Biochemist: The site on this TtsA-like glycoside hydrolase family 108 domain-containing protein, from Burkholderiaceae, mixes methionines and aromatic rings with arginines and other polar groups. How does a minibinder cover the greasy parts while satisfying the charges beside them?

The target is: MDNFTRAFLLVVGIEAGLSMDPEDPGNWTGGTQGVGVLKGTKYGISAKAYPNLDIANLTLDDAEAIYRRDYWGAVSGDALPWVFALLTFDCAVNQGQPTARVTLQQALGVAVDGNIGPVTLAAARKATTWHAARLMTLRMRRYMTLPGWAHDGDGWMNRCFLICLNQSQTPQG

The starting binder is: MMKKYIDIVESLTPRENVKEGKKQLKEAIKNGGSKTMVFFWKFVIMFGEANKDDKSSFKELKF

Predicted starting complex, target first:
Amino acid sequence: MDNFTRAFLLVVGIEAGLSMDPEDPGNWTGGTQGVGVLKGTKYGISAKAYPNLDIANLTLDDAEAIYRRDYWGAVSGDALPWVFALLTFDCAVNQGQPTARVTLQQALGVAVDGNIGPVTLAAARKATTWHAARLMTLRMRRYMTLPGWAHDGDGWMNRCFLICLNQSQTPQG
Amino acid sequence: MMKKYIDIVESLTPRENVKEGKKQLKEAIKNGGSKTMVFFWKFVIMFGEANKDDKSSFKELKF
């Protein structure tokens, strides 16, 4: 099993079917309730993020291709050591690709320019899981600044902890 | 407040975080602390244990 497939199973999972909740702004192609077309969300892929996509008919293979191209690719997942690939990918999925690149660079103590280049990759190869812990606390600090923290913050935080705790229990080949 | 605990974690070395994390986890369980706090301290202990030989706090970390 390659690193992307492992990360996809941990971060995205395969449990989510089609959601058509009209009160969820992500389910609308315009990104706001009632704006555009209600197309829903499936496998965590939203009409807001992909307004021209046939969400209802996405297959799991379609979803994997999108996450590999637009999220794993956006954080250079194939070039990162496993732990940093997983945690930065999870950050990209849940907090956005630009934020994930910046958060990785902050955690590594390199120039924070949002571009995962040779300097960032070299630092990641030298880094330890203590740098990975720092990456996660930076994610947590960001969540505490967002609208919805009072209502959803426990869920966001638990996601961060569980990704780390679950990956440590996953057999490695 | 979670910010307070994150400030503490960031100021401590891995070994110090293991010791503090074990203390805080025990208190959270004993006092009926939130599920989120239990997971937070488990996360801290796990990464601290994995890096016990690192004598740097997050502020001192270098690659």
């Amino acid at each position: 099993m390659d690193n992307f497939t492992r990360a996809f199973l941990l971060v995205v999972g395969i449990e989510a079917g089609l959601s058509m909740d009209p009160e969820d702004p992500g389910n609308w192609t315009g990104g706001t309730q009632g704006v555009g077309v209600l197309k829903g969300t499936k496998y965590g892929i939203s009409a807001k993020a992909y307004p021209n996509l046939d969400i209802a008919n996405l297959t799991l293979d379609d979803a994997e291709a999108i996450y590999r191209r637009d999220y794993w690719g956006a954080v250079s997942g194939d070039a990162l050591p496993w732990v940093f690939a997983l945690l930065t990918f999870d950050c990209a999925v849940n907090q956005g690709q630009p934020t994930a690149r910046v958060t990785l660079q902050q955690a590594l103590g390199v120039a924070v320019d949002g571009n995962i280049g040779p300097v960032t990759l070299a630092a990641a190869r030298k880094a330890t899981t203590w740098h990975a812990a720092r990456l996660m606390t930076l994610r947590m600090r960001r969540y505490m600044t967002l609208p919805g923290w009072a209502h959803d913050g426990d869920g966001w935080m638990n996601r961060c902890f569980l990704i780390c705790l679950n990956q440590s229990q996953t057999p490695q080949g | 407040m979670m910010k307070k605990y994150i400030d503490i974690v960031e100021s401590l070395t891995p070994r110090e975080n293991v010791k503090e994390g074990k203390k805080q986890l025990k208190e959270a369980i004993k006092n009926g602390g939130s599920k989120t706090m239990v997971f937070f301290w488990k996360f801290v202990i796990m990464f601290g244990e994995a890096n016990k030989d690192d004598k740097s706090s997050f502020k001192e970390l270098k690659f």

Structural biologist: It lays helices across the site and runs its tail alongside. Every structure and outcome here is computed, reflecting a model's assessment of the interface rather than a measurement.

Biochemist: Take L61M. In the binder's tail, L61 rests against the target's W130, H131 and R134.

Structural biologist: That is a large predicted loss, with no reliable placement of the binder. Methionine is also hydrophobic, so leucine's compact, branched shape may be what matters.

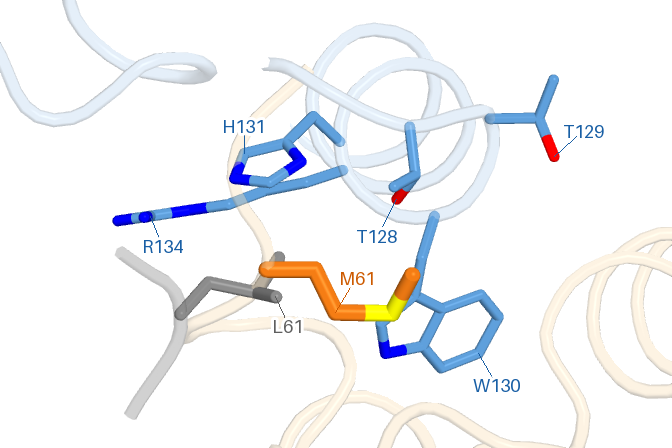
L61M overlaid on the starting pose near target W130, H131 and R134, with the old side chain gray, the new one orange and target residues blue. Dashes in these pictures mark polar contacts in a single prediction; the discussion ignores those that don't recur across predictions.

Biochemist: What about I6L with N17K? I6, in the binder's first helix, meets target M140, R141 and M144, while N17, in the second, touches W130.

Structural biologist: The calculation strongly disfavors the pair and gives no dependable complex. Altered branching or the added charge could be responsible, but the effects can't be separated.

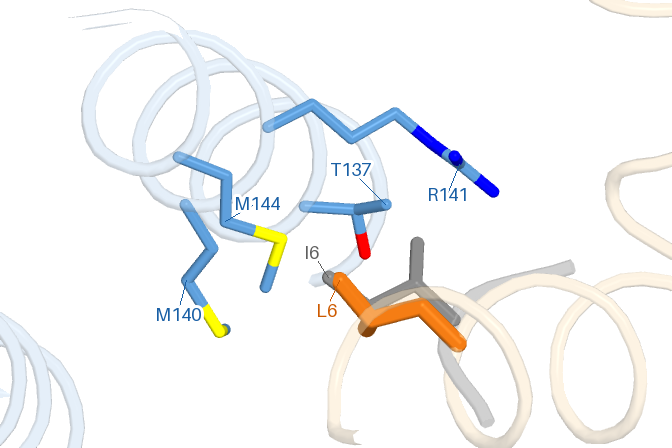
I6L beside target M140, R141 and M144.

Biochemist: K35E reverses a charge in the third helix, where the lysine only grazes target N158.

Structural biologist: It is computed to be favorable and enters the working design. Glutamate also just brushes N158, so direct contacts don't explain the gain.

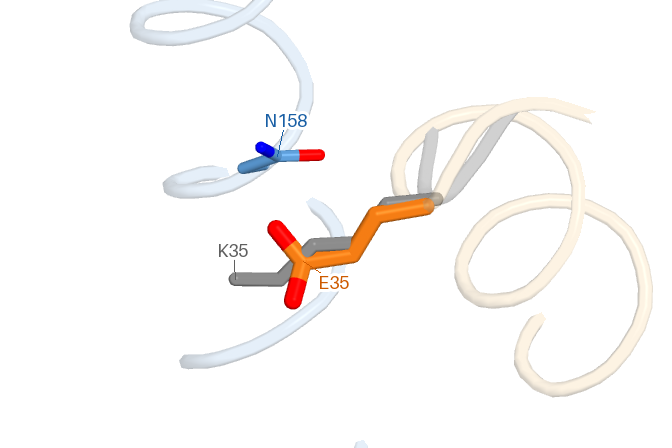
K35E near target N158.

Biochemist: A turn along, F39 lies against target N158, F161, L162 and L165. How does F39L fare?

Structural biologist: This variant is expected to be a stronger binder, and the mutation is kept. Leucine gives up L165 but holds the others, while binder E10 gains packing against target T137. A smaller hydrophobe may let the helices settle more comfortably.

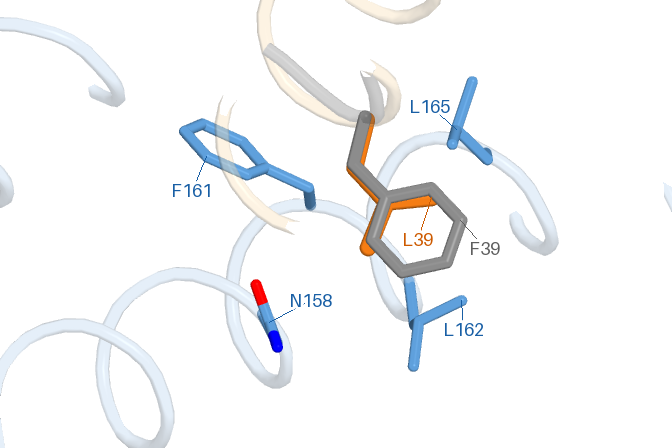
F39L among target N158, F161, L162 and L165.

Biochemist: And F58L with F63L, in the tail? F58 covers target W130, A133, R134 and T137, and F63 reaches L108, V110, A123, K126 and H131.

Structural biologist: Together they bring a predicted gain and join K35E and F39L in the working design. L58 loses T137 but keeps the rest, including a backbone hydrogen bond to R134. L63 trades L108 and V110 for A127. Less bulk may help the tail fit, though neither mutation can take the credit alone.

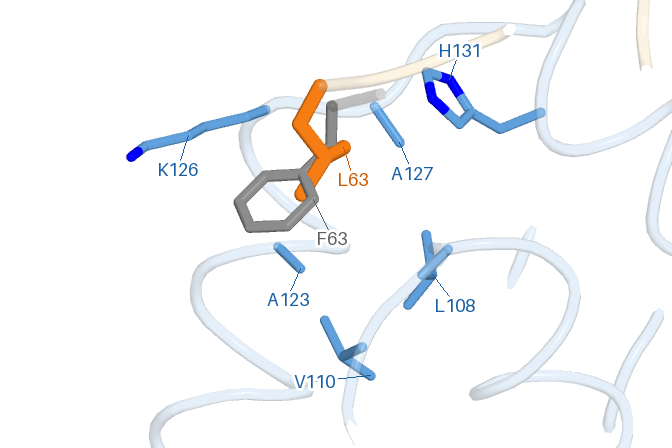
F63L with target L108, V110, A123, K126, A127 and H131.

Biochemist: M46, in the third helix, touches target C164, L165 and S168. What does M46K do?

Structural biologist: The prediction is essentially unchanged, so methionine stays. Lysine packs against L165 and hydrogen-bonds to its backbone, perhaps offsetting the lost contact with C164 and S168.

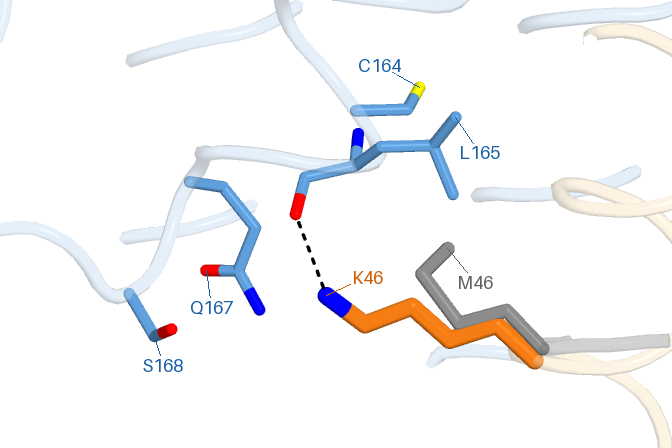
M46K beside target C164, L165 and S168.

Biochemist: L12Y changes a binder loop residue that hardly reaches target W130.

Structural biologist: The calculation has no real preference, and leucine remains. Tyrosine is just as peripheral, which probably leaves its ring little to do.

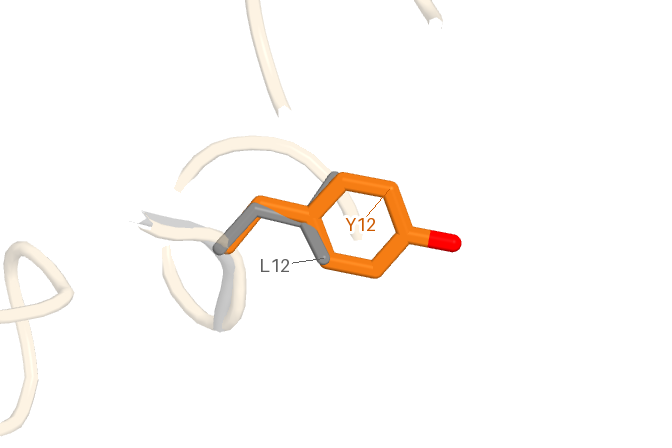
L12Y, with no target residue close enough to draw.

Biochemist: How about E10Y? That first-helix glutamate hydrogen-bonds to target T137 and forms a salt bridge with R141.

Structural biologist: It is computed to be about neutral and isn't adopted. Tyrosine lies against R134 and R141 instead, and packing a ring against arginines may compensate for the lost polar bonds.

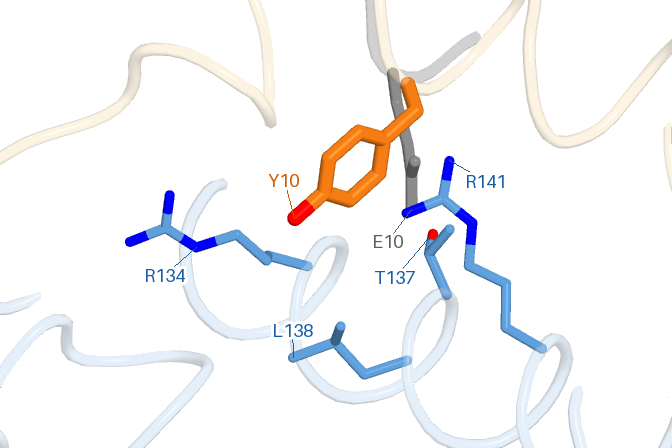
E10Y near target R134, T137 and R141.

Biochemist: The next step pairs F43S with F47E in the third helix. F43 contacts target M136, M140, F161 and C164, while F47 contacts T129, W130, A132, A133 and C164.

Structural biologist: A much weaker binder is expected, and the model can't place it with confidence. A small hydroxyl and a carboxylate are probably poor cover for this largely nonpolar surface, though their separate costs are unknown.

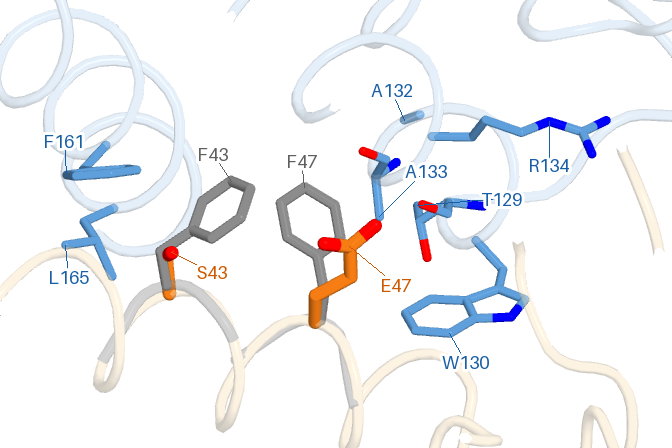
F43S and F47E overlaid on the working design's pose, near target W130, A132, A133 and F161.

Biochemist: Suppose F47V changes that ring by target W130 and A133, while E10K replaces the partner of T137 and R141.

Structural biologist: The predicted loss is large, leaving no trustworthy contacts to read. Lysine could repel R141, and valine may be too short to fill the ring's space. Either or both could account for it.

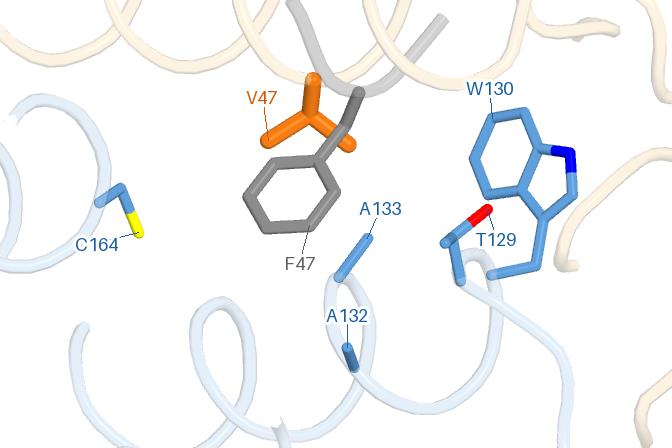
F47V among target T129, W130, A132, A133 and C164.

Biochemist: What of T36E with L61W? T36, in the third helix, hydrogen-bonds to target N158. L61 sits against W130, H131 and R134, with a backbone hydrogen bond to R134.

Structural biologist: They are computed to be highly unfavorable, and the binding geometry is uncertain. Tryptophan may crowd the tail's seat, or glutamate may be too long to replace threonine's bond.

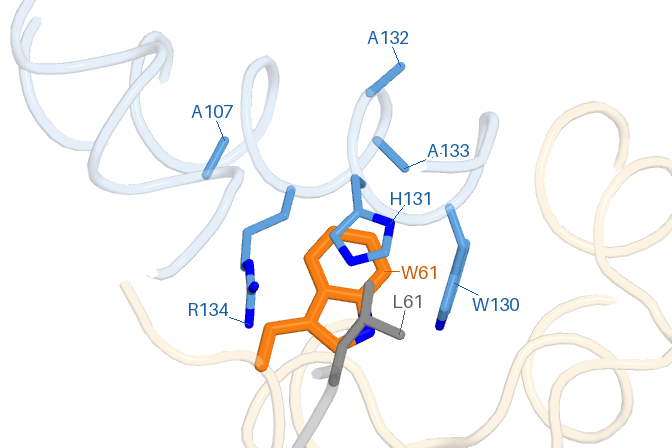
L61W overlaid on the working design's pose, near target W130, H131 and R134.

Biochemist: And F43N with L61R, changing the ring on target M136, M140 and F161 and the leucine beside R134?

Structural biologist: The calculation heavily disfavors this step and finds no convincing arrangement. Both mutations replace nonpolar packing with polar groups, and arginine might also repel R134, but neither is isolated here.

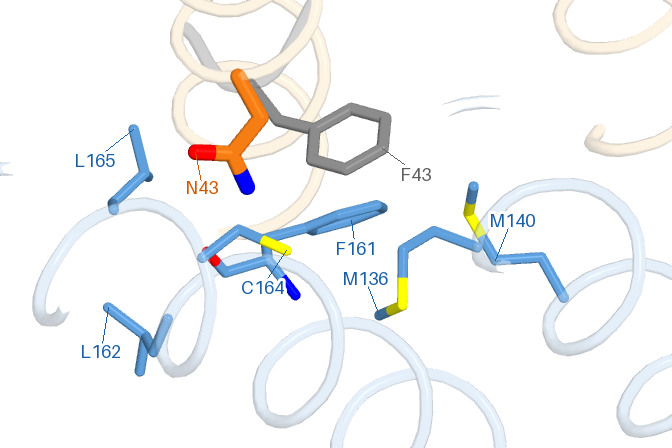
F43N overlaid on the working design's pose, near target M136, M140, F161 and C164.

Biochemist: The binder's terminal L63 touches target A123, K126, A127 and H131. Does L63I matter?

Structural biologist: Hardly at all in the prediction, so leucine is retained. Isoleucine keeps those neighbors and adds L108, suggesting that this spot accepts either branching pattern.

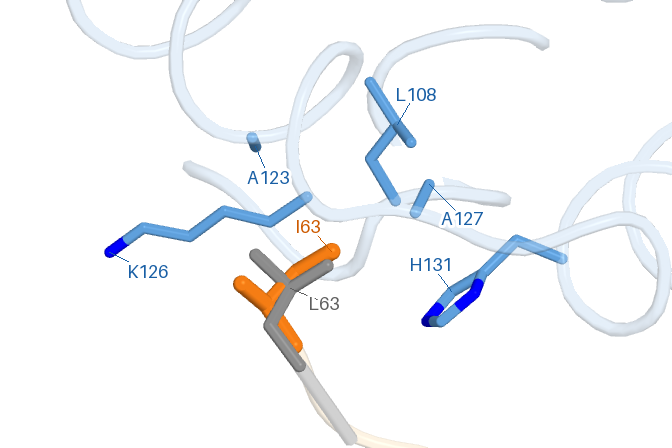
L63I with target L108, A123, K126, A127 and H131.

Biochemist: Consider F47L with G48I. F47 lies over the target patch around W130, A132 and A133, while G48 scarcely meets W130.

Structural biologist: That variant is expected to bind far more weakly, with no well-defined docking. Leucine may not replace the ring's broad face, or isoleucine may intrude where glycine leaves room.

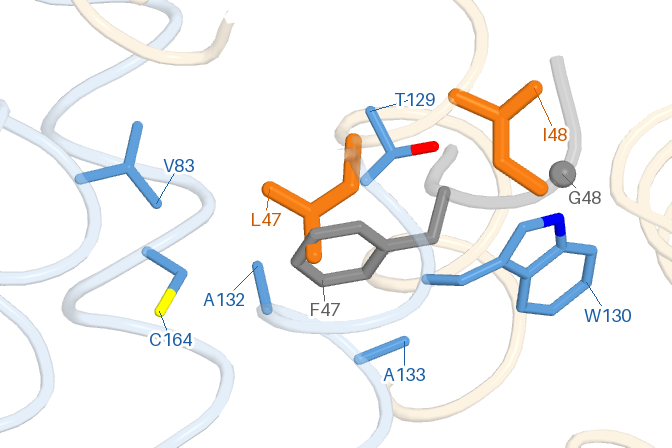
F47L and G48I near target T129, W130, A132, A133 and C164.

Biochemist: What happens with L61V alone, at the contact with target W130, H131 and R134?

Structural biologist: It comes out about level in the calculation, and leucine stays. Valine keeps that packing, although the backbone bond to R134 goes. This fits a preference for a compact, branched hydrophobe.

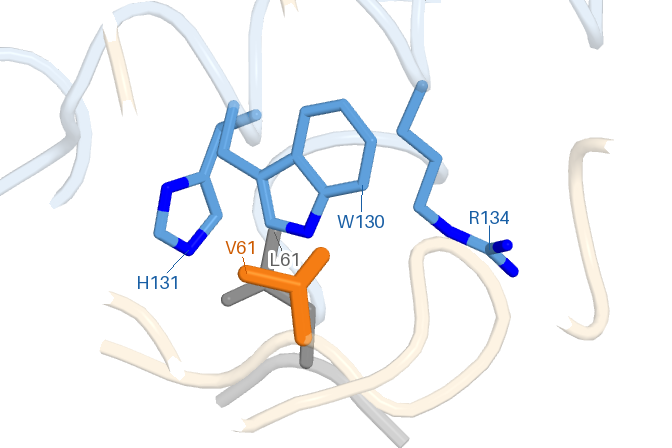
L61V beside target W130, H131 and R134.

Biochemist: L61Y changes that same contact, together with K62R. The backbone of binder K62 hydrogen-bonds to target H131.

Structural biologist: The result is a predicted loss. Tyrosine hydrogen-bonds to target T128 and H131 but stops packing against R134. R62 only skims H131, and binder L58 loses its backbone bond to R134. The new bonds may not repay the disturbance along the tail, whichever mutation causes it.

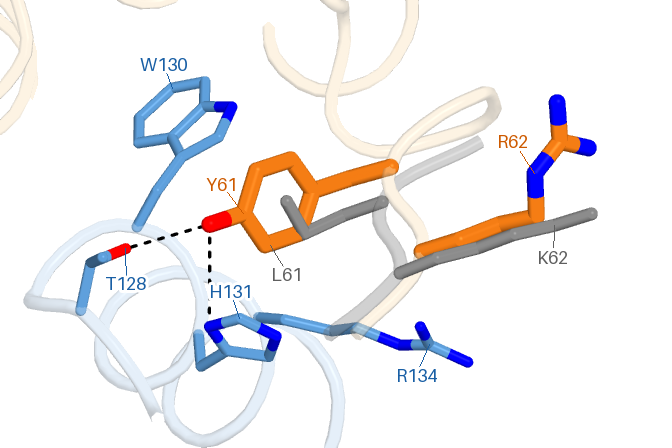
L61Y and K62R with target T128, W130, H131 and R134.

Biochemist: And L61N, putting an amide where leucine meets target W130, H131 and R134?

Structural biologist: It is disfavored by the calculation. Asparagine retains only H131. Its shape resembles leucine's, so the position probably needs nonpolar character as well as fit.

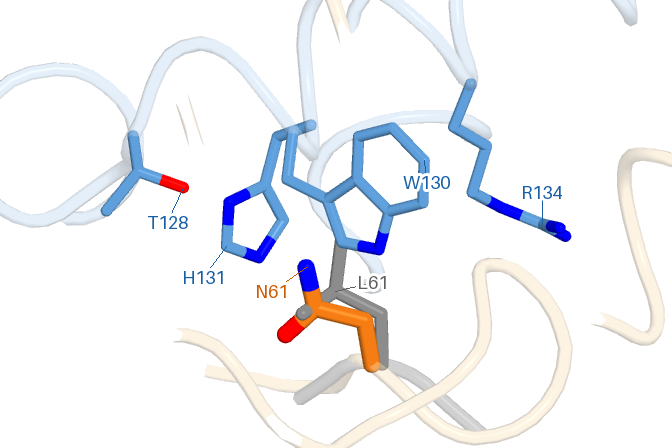
L61N near target T128, W130, H131 and R134.

Biochemist: Which design ranks best overall?

Structural biologist: The one carrying K35E, F39L, F58L and F63L. It is expected to be a much stronger binder than the start, and its interface is modelled with confidence.

Its sequence is: MMKKYIDIVESLTPRENVKEGKKQLKEAIKNGGSETMVLFWKFVIMFGEANKDDKSSLKELKL

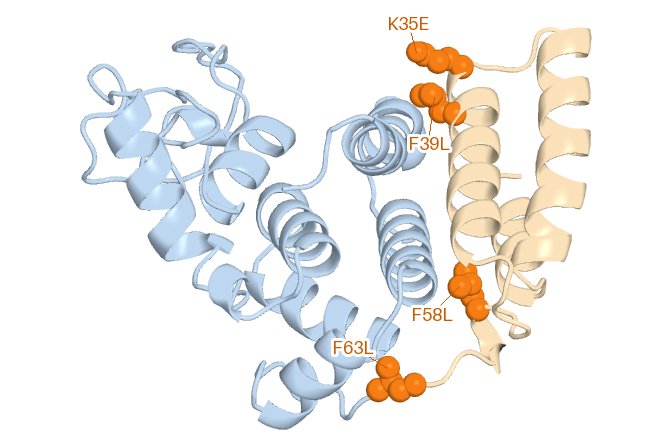
The whole final complex, with the target pale blue, the binder pale orange and side chains that differ from the start as orange spheres.

Biochemist: So what does this target want from a binder?

Structural biologist: The predictions favor a hydrophobic center, with binder F43 on target M136, M140 and F161, and F47 on W130, A132 and A133. Every step replacing either ring fares badly, though always alongside another mutation. Elsewhere, leucine is favored over phenylalanine at binder position 39, and at 58 and 63 taken together. Position 61 does best with leucine or valine against target W130, H131 and R134.

Around that center, the favored model has binder M2 and I6 against target M144, D7 and E10 paired with R141, and T36 and N51 hydrogen-bonded to N158 and T129, respectively. Glutamate is preferred to lysine at 35, while 10, 12, 46 and 63 each tolerate an alternative. The predictions argue against making the central rings small or polar, putting methionine or asparagine at 61, and probably against bulk there that disturbs the tail's backbone hydrogen bonds.